Biochemist: The target is a thioredoxin domain protein from Archaeoglobaceae: MIKAIVFTSDSCPYCRIFEKIVLNELKRKFPIEFEVVNISKNPDLAEKFNIEIVPTLILVKDGKVIGGFMGFSDLKTAEAAIKKQLKANCYGKCP

The starting binder is an antibody Fv, numbered sequentially along each chain: VH: EVQLVESGGGLVQPGGSLRLSCAASGFTFSDYFMHWVRQAPGKGLEWVAGIRPYSGRTYYADSVKGRFTISADTSKNTAYLQMNSLRAEDTAVYYCARRSAEAGKSGLYWGQGTLVTVSS VL: DIQMTQSPSSLSASVGDRVTITCRASQDIDKFLAWYQQKPGKAPKLLISWTNNLQSGVPSRFSGSGSGTDFTLTISSLQPEDFATYYCQQDRGYPYTFGQGTKVEIK

Computed backbone of the complex, before any changes:
């Protein structure tokens, strides 16, 4: 199963914009699980995935990172990146 | 007001040691990555070391690995650079810098610098 | 390590000129590129982060562009206070690396 993990922090106004404007739209368009993780509250998980930029979205399949992006410029760019990465990592129909 | 104030620079002989401090204020220290960058007289910029705020993981330029140690004390909002086995080529102005994790603002914000001179 | 190469190393220009400085990375750094201005005896000042995000208080005559390996800093109309040395820097990965600098001098 493919899952998205989105890393944010409390000291990140841009993360609030990402969550409200971009993430909500991604959740509507892609039938995969999205988990939001605050890096200040979960430093071990942020270290595991070497997260230095927020917002960061990673795609995980069977416990392994298969794609993602760090930061973003706009919604269309984020959608295109996820669509491409989902297609590249699916056999048959994607979720 | 965001401030980074370096201290601890000075004249030291080759093989000696020096500890630099960077006192931070005006921001939530634990939310930012801290770095040291140096500039030899008349030369360009060289990144020296960095520390992640959340895990405390440290990173070093090859030129200083094994000789320099970056650390941070979040209770004092202060980053440190312990410099051991100093060489003449370590002579530089040492800048403390912070970096935001926020993508659009991830560039370095610099302190005023402190001069380290390594000379016999 | 990711090497950053600036061009030119120096240039002479007059007030009002359009100035372009380029920066090339030895490998793909996406948009992880910052520009700094440094005046003699002063610390570097962040002008642009993330390739094209102008920092607060930086005049709009400064702009950045590029992606991947090729990046540009543009000053649309050079002002007297813009005579300085400019550095690019990648923060895609450690070690962070800087270009060798571009000195902008009055003609």
């Amino acid at each position: 199963m493919i899952k998205a993990i989105v890393f944010t922090s409390d000291s990140c106004p841009y993360c609030r914009i990402f969550e409200k404007i971009v993430l909500n739209e991604l959740k509507r368009k892609f039938p995969i699980e999205f988990e939001v993780v605050n890096i200040s509250k979960n430093p071990d998980l942020a270290e595991k995935f070497n997260i230095e930029i927020v917002p960061t979205l990673i795609l995980v399949k069977d416990g392994k990172v298969i794609g993602g992006f760090m930061g973003f410029s706009d919604l269309k760019t984020a959608e295109a990146a996820i669509k491409k990465q989902l297609k590249a990592n699916c056999y048959g129909k994607c979720p | 007001e965001v401030q980074l104030v370096e201290s601890g620079g000075g004249l030291v002989q080759p093989g000696g040691s020096l500890r630099l401090s960077c006192a931070a204020s005006g921001f939530t220290f634990s939310d930012y990555f801290m770095h040291w960058v140096r500039q030899a007289p008349g030369k360009g910029l060289e990144w020296v070391a960095g520390i992640r705020p959340y895990s405390g993981r440290t990173y070093y330029a090859d030129s200083v690995k094994g000789r320099f140690t970056i650390s941070a004390d979040t209770s004092k909002n202060t980053a440190y650079l312990q410099m051991n086995s100093l060489r003449a080529e370590d002579t530089a102005v040492y800048y403390c810098a912070r970096r935001s994790a926020e993508a659009g603002k991830s560039g370095l914000y610099w302190g005023q610098g402190t001069l380290v001179t390594v000379s016999s | 390590d990711i090497q950053m190469t600036q061009s030119p190393s120096s240039l002479s220009a007059s007030v009002g000129d359009r100035v372009t400085i380029t920066c090339r990375a030895s490998q793909d750094i996406d948009k992880f590129l910052a520009w700094y201005q440094q005046k003699p005896g002063k610390a570097p000042k962040l002008l642009i982060s993330w390739t094209n995000n102008l920092q607060s208080g930086v005049p709009s005559r400064f702009s950045g562009s590029g992606s991947g390996t090729d990046f540009t800093l543009t000053i649309s109309s050079l002002q007297p206070e813009d005579f300085a040395t400019y550095y690019c820097q990648q923060d895609r990965g450690y070690p962070y690396t800087f270009g060798q600098g571009t000195k902008v001098e009055i003609k």

Where does it sit?

Structural biologist: Its heavy-chain loops meet the target around Ser11 to Tyr14, Ile39 to Glu47, and the Asn50 to Val54 loop. Light-chain residues reach target Glu52, Ile53 and Met70. All structures and binding outcomes here are computed, not measured.

Biochemist: Could heavy-chain p.Arg57Ile tighten the predicted hold on the target?

Structural biologist: No, the predicted hold is far looser. This CDR-H2 arginine forms a salt bridge with target Glu47, which isoleucine cannot do, and the variant has no reliable placement.

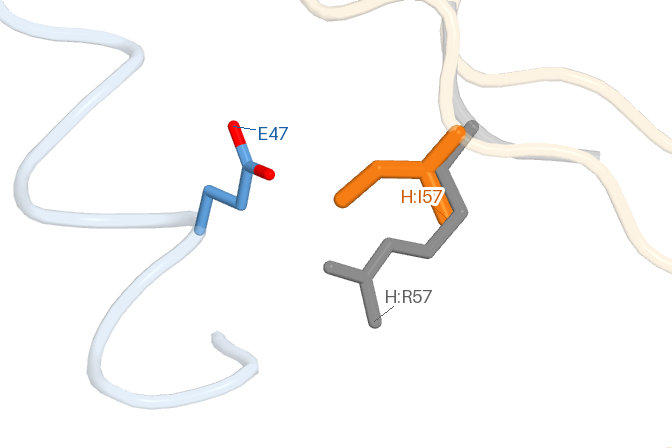
Heavy-chain p.Arg57Ile near target Glu47, with the old side chain gray, the new one orange and target residues blue. The close-ups each come from a single predicted structure, whose polar contacts are dashed; the text goes by what most predictions agree on, which may be fewer bonds.

Biochemist: How would binding shift with heavy-chain p.Phe33Asn?

Structural biologist: It is expected to weaken. The CDR-H1 ring rests against target Glu52. With asparagine the binding mode becomes uncertain, perhaps because the smaller side chain cannot supply that packing.

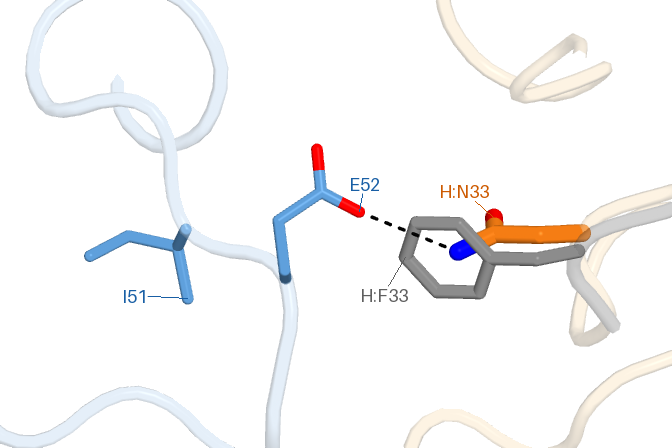
Heavy-chain p.Phe33Asn beside target Ile51 and Glu52.

Biochemist: Does light-chain p.Trp50Asp help, hurt or do neither?

Structural biologist: It is predicted to be neutral. The CDR-L2 tryptophan lies against target Met70, while aspartate finds no lasting partner, so that packing seems dispensable. Tryptophan stays.

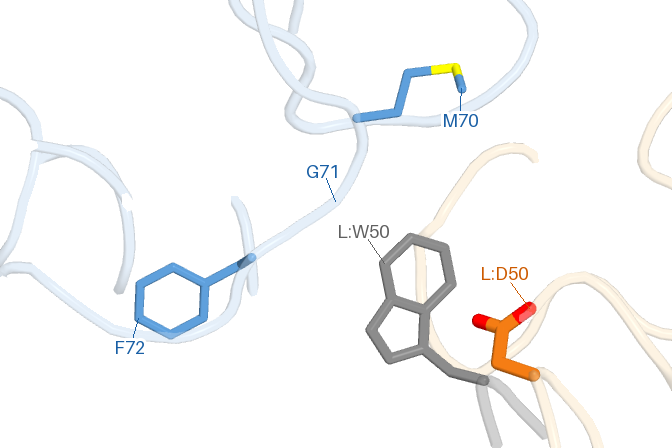
Light-chain p.Trp50Asp near target Met70, Gly71 and Phe72.

Biochemist: With light-chain p.Tyr96Trp, is predicted binding weaker or stronger than for the parent sequence?

Structural biologist: Stronger, by prediction, so this variant becomes the parent sequence. The CDR-L3 tyrosine only grazes target Glu52, and tryptophan makes no consistent contact. Heavy-chain Tyr54 gains a hydrogen bond to target Ser40, while heavy-chain Arg52 loses one to target Asn50. The benefit may be indirect.

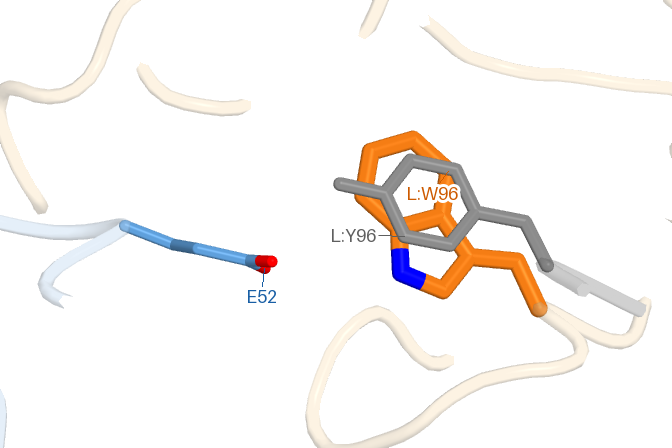
Light-chain p.Tyr96Trp near target Glu52.

Biochemist: What does heavy-chain p.Phe33Arg do to complex formation?

Structural biologist: It is predicted to disfavour it. Arginine keeps the packing on target Glu52, adding a salt bridge and a hydrogen bond to its backbone. However, light-chain Tyr94 loses its bond to that glutamate, and light-chain Phe32 leaves target Met70. The new charge pair may come at its neighbours' expense.

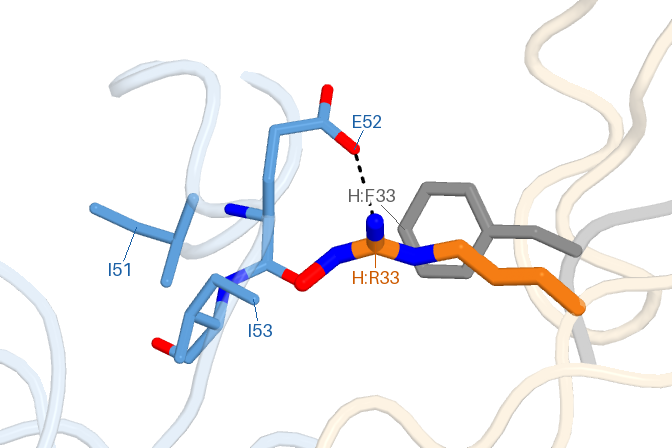
Heavy-chain p.Phe33Arg with target Ile51, Glu52 and Ile53.

Biochemist: Could heavy-chain p.Arg52Thr, p.Ser55Asn, p.Arg99Gln and p.Ala101Val together tighten the modelled hold?

Structural biologist: No, the modelled hold is much looser, with no dependable pose. In the parent sequence both arginines engage target Glu52, the serine bonds to target Glu47, and the alanine pairs backbone to backbone with target Val54. Removing the positive charge that faces this acidic patch is a plausible cause, though no mutation is isolated.

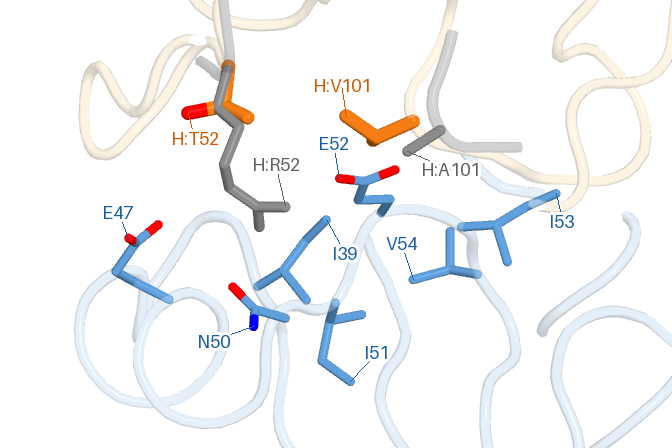
Heavy-chain p.Ala101Val and p.Arg52Thr, overlaid on the earlier pose, near target Glu47 and Asn50 to Val54.

Biochemist: How would binding shift with heavy-chain p.Tyr54Ile and p.Ala103Asp plus light-chain p.Asp30Lys and p.Asn53Gln?

Structural biologist: It is expected to weaken greatly, and no convincing complex emerges. The tyrosine normally covers target Ser40 and Pro43, and the alanine meets target Ile53 and Val54, while the light-chain positions are peripheral. Losing the ring or placing a charge beside hydrophobic residues could each be responsible.

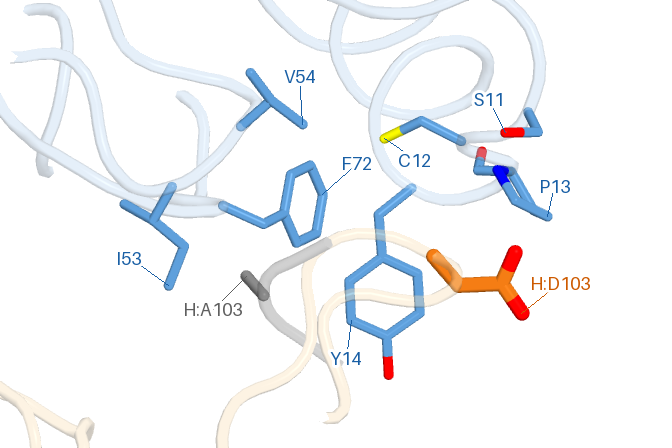
Heavy-chain p.Ala103Asp, overlaid on the earlier pose, near target Tyr14, Ile53 and Val54.

Biochemist: How do you rate heavy-chain p.Phe33Asn, p.Arg52Trp, p.Arg57Asp and p.Ala101Ile combined?

Structural biologist: They are predicted to hurt badly, leaving the pose unresolved. The set removes ring packing and a salt bridge at target Glu52, puts an acid near target Glu47, and enlarges the residue paired with target Val54. Their shares cannot be separated.

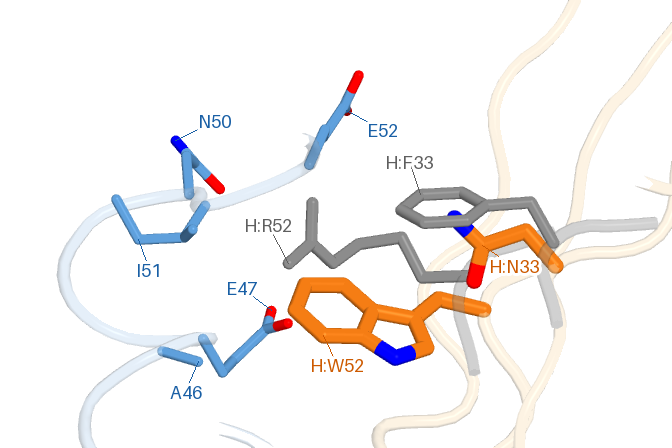
Heavy-chain p.Arg52Trp and p.Phe33Asn, overlaid on the earlier pose, near target Glu47, Asn50 and Glu52.

Biochemist: Would heavy-chain p.Ser106Lys make the predicted binding weaker or stronger?

Structural biologist: Much weaker, as modelled. The CDR-H3 serine just brushes target Ile53, whereas lysine packs against it. Heavy-chain Tyr54 loses its bond to target Ser40, but other bonds appear, so the contacts do not explain the drop.

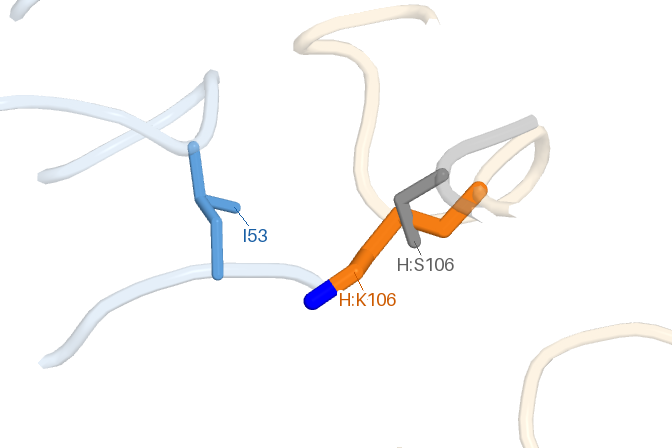
Heavy-chain p.Ser106Lys beside target Ile53.

Biochemist: What do you predict for heavy-chain p.Phe33Tyr, p.Arg52Lys and p.Gly104Met with light-chain p.Asp91Ile?

Structural biologist: Complex formation is predicted to be favoured, and this becomes the parent sequence. Tyrosine keeps the ring against target Glu52 and adds a hydrogen bond to its backbone. Lysine forms its salt bridge with target Glu47 instead of Glu52, and bonds to target Asn50. Methionine packs against target Tyr14, which glycine scarcely reaches. Neither light-chain residue makes a stable contact. The credit belongs to the whole set.

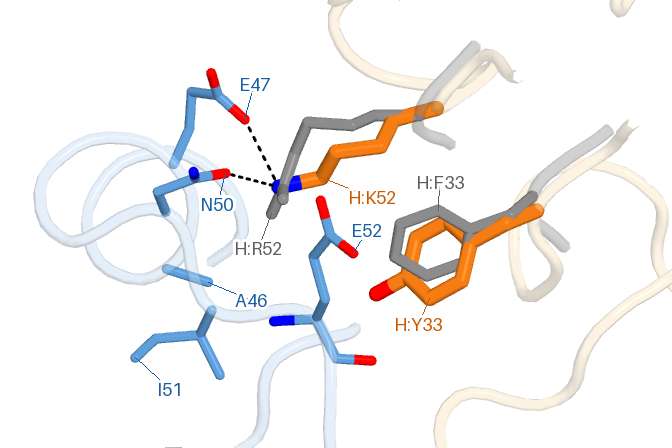
Heavy-chain p.Arg52Lys and p.Phe33Tyr with target Glu47, Asn50 and Glu52.

Biochemist: Could light-chain p.Tyr94Leu give a tighter predicted hold?

Structural biologist: No, a looser one is expected. This CDR-L3 tyrosine both packs against target Glu52 and hydrogen-bonds to it. Leucine does neither, and heavy-chain Arg99 loses its bond to that residue's backbone. The hydroxyl-bearing ring probably helps organise this cluster.

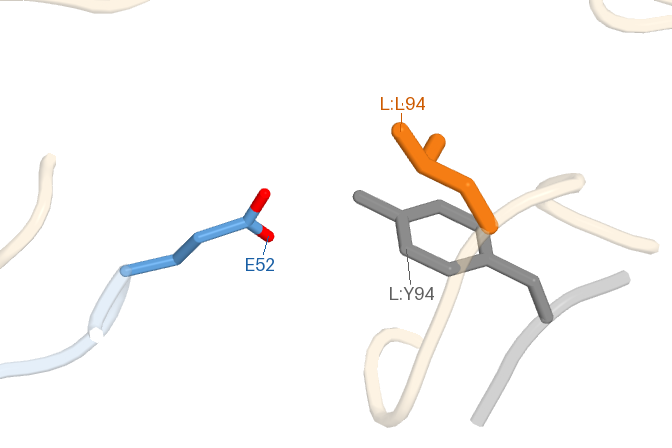
Light-chain p.Tyr94Leu near target Glu52.

Biochemist: How would binding respond to heavy-chain p.Arg99Leu?

Structural biologist: It is predicted to weaken sharply. The CDR-H3 arginine grips both the carboxylate and the backbone of target Glu52, while leucine offers neither charge nor a side-chain donor. Heavy-chain Lys52 switches its salt bridge from target Glu47 to Glu52, apparently without compensating.

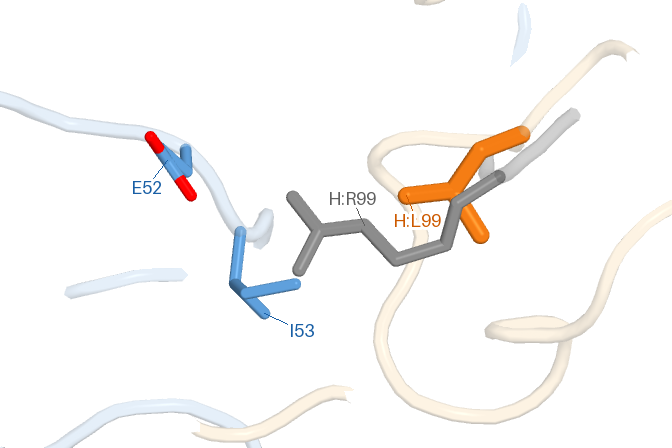
Heavy-chain p.Arg99Leu near target Glu52 and Ile53.

Biochemist: Is heavy-chain p.Ala103Trp helpful, harmful or neutral?

Structural biologist: Harmful, in the prediction. Tryptophan preserves the backbone bond to target Val54 and adds packing on target Pro55, Gly71 and Phe72. Yet heavy-chain Arg57 and Tyr59 lose contact with target Asn50, so the bulk may shift the binder's seating.

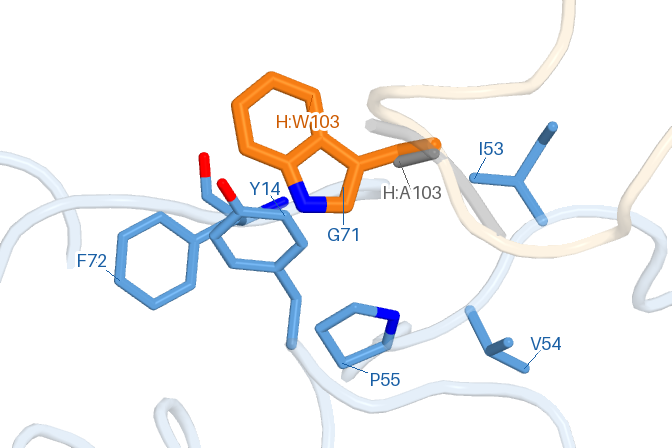
Heavy-chain p.Ala103Trp with target Val54, Pro55, Gly71 and Phe72.

Biochemist: For heavy-chain p.Lys52Arg and p.Arg99Tyr with light-chain p.Phe32Met and p.Asn53Lys, is the expected binding weaker or stronger?

Structural biologist: Far weaker, by prediction. The new arginine pairs with target Glu52 rather than Glu47. Tyrosine keeps the bond to the target Glu52 backbone but not the salt bridge, and heavy-chain Tyr33 loses its contacts there. Methionine retains the packing on target Ile53 and Met70, while the light-chain lysine drops a bond to target Tyr14. Losing heavy-chain Arg99 is a suspect, given the leucine result.

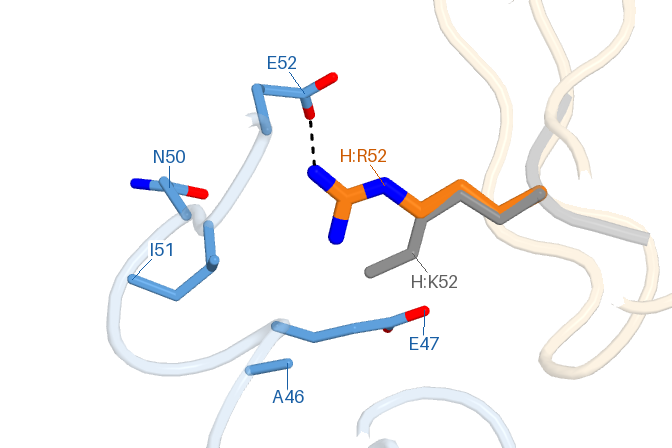
Heavy-chain p.Lys52Arg near target Glu47, Asn50 and Glu52, with the old binder overlaid on the new pose.

Biochemist: What does light-chain p.Trp96Tyr do to complex formation?

Structural biologist: It is predicted to favour it, and the mutation is kept. Tyrosine again only grazes target Glu52, where tryptophan has no persistent contact. Heavy-chain Asp31 gains bonds to target Ser11 and Ser40, while heavy-chain Lys52 and Ser55 lose theirs to target Asn50 and Glu47, respectively. The opposite swap was predicted to help earlier, so the preference may depend on the surrounding sequence. Direct contacts explain neither result.

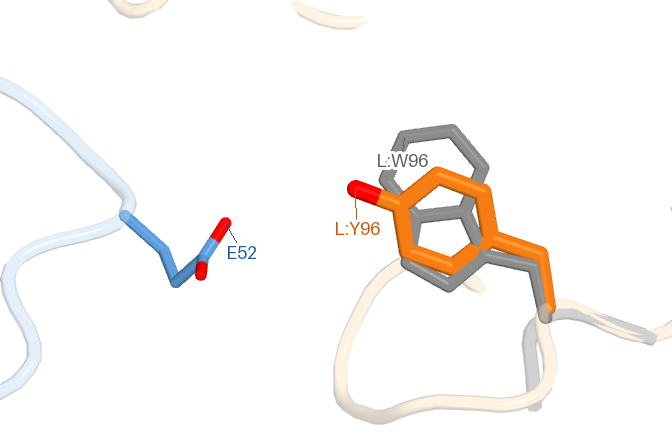
Light-chain p.Trp96Tyr near target Glu52, with the old binder overlaid on the new pose.

Biochemist: Which design comes out best?

Structural biologist: That last variant: VH: EVQLVESGGGLVQPGGSLRLSCAASGFTFSDYYMHWVRQAPGKGLEWVAGIKPYSGRTYYADSVKGRFTISADTSKNTAYLQMNSLRAEDTAVYYCARRSAEAMKSGLYWGQGTLVTVSS VL: DIQMTQSPSSLSASVGDRVTITCRASQDIDKFLAWYQQKPGKAPKLLISWTNNLQSGVPSRFSGSGSGTDFTLTISSLQPEDFATYYCQQIRGYPYTFGQGTKVEIK

It carries heavy-chain p.Phe33Tyr, p.Arg52Lys and p.Gly104Met plus light-chain p.Asp91Ile. Its predicted binding is far better than the starting binder's, with a confidently modelled interface.

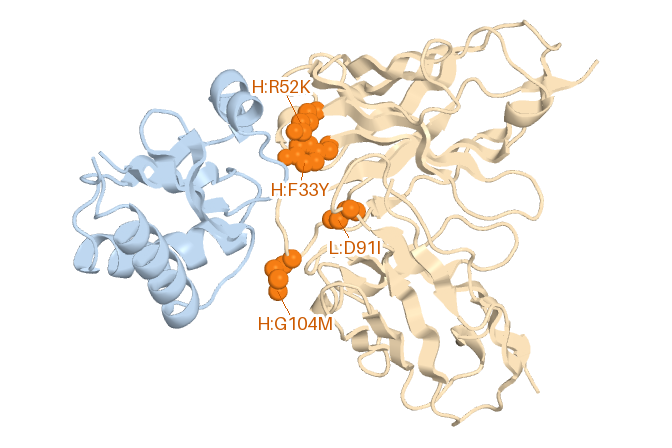
The whole final complex, with the target pale blue, the binder pale orange and side chains that differ from the start as orange spheres.

Biochemist: So what does this target want from a binder?

Structural biologist: The predictions favour positive charge and aromatic hydrogen-bond donors around its acidic patch. Heavy-chain Arg99, heavy-chain Tyr33 and light-chain Tyr94 surround target Glu52. Heavy-chain Arg57 pairs with target Glu47, and heavy-chain Lys52 reaches both glutamates.

Small heavy-chain Ala101 and Ala103 make backbone bonds to target Val54. Packing comes from heavy-chain Tyr54 on target Ile39, Ser40 and Pro43, heavy-chain Met104 on target Tyr14, and light-chain Phe32 on target Ile53 and Met70, although none of these three is tested alone.

The predictions argue against aliphatic replacements for heavy-chain Arg57, heavy-chain Arg99 or light-chain Tyr94, and against losing the ring at heavy-chain 33. Tryptophan at heavy-chain 103 and lysine at heavy-chain 106 are also best avoided, even though both add contact.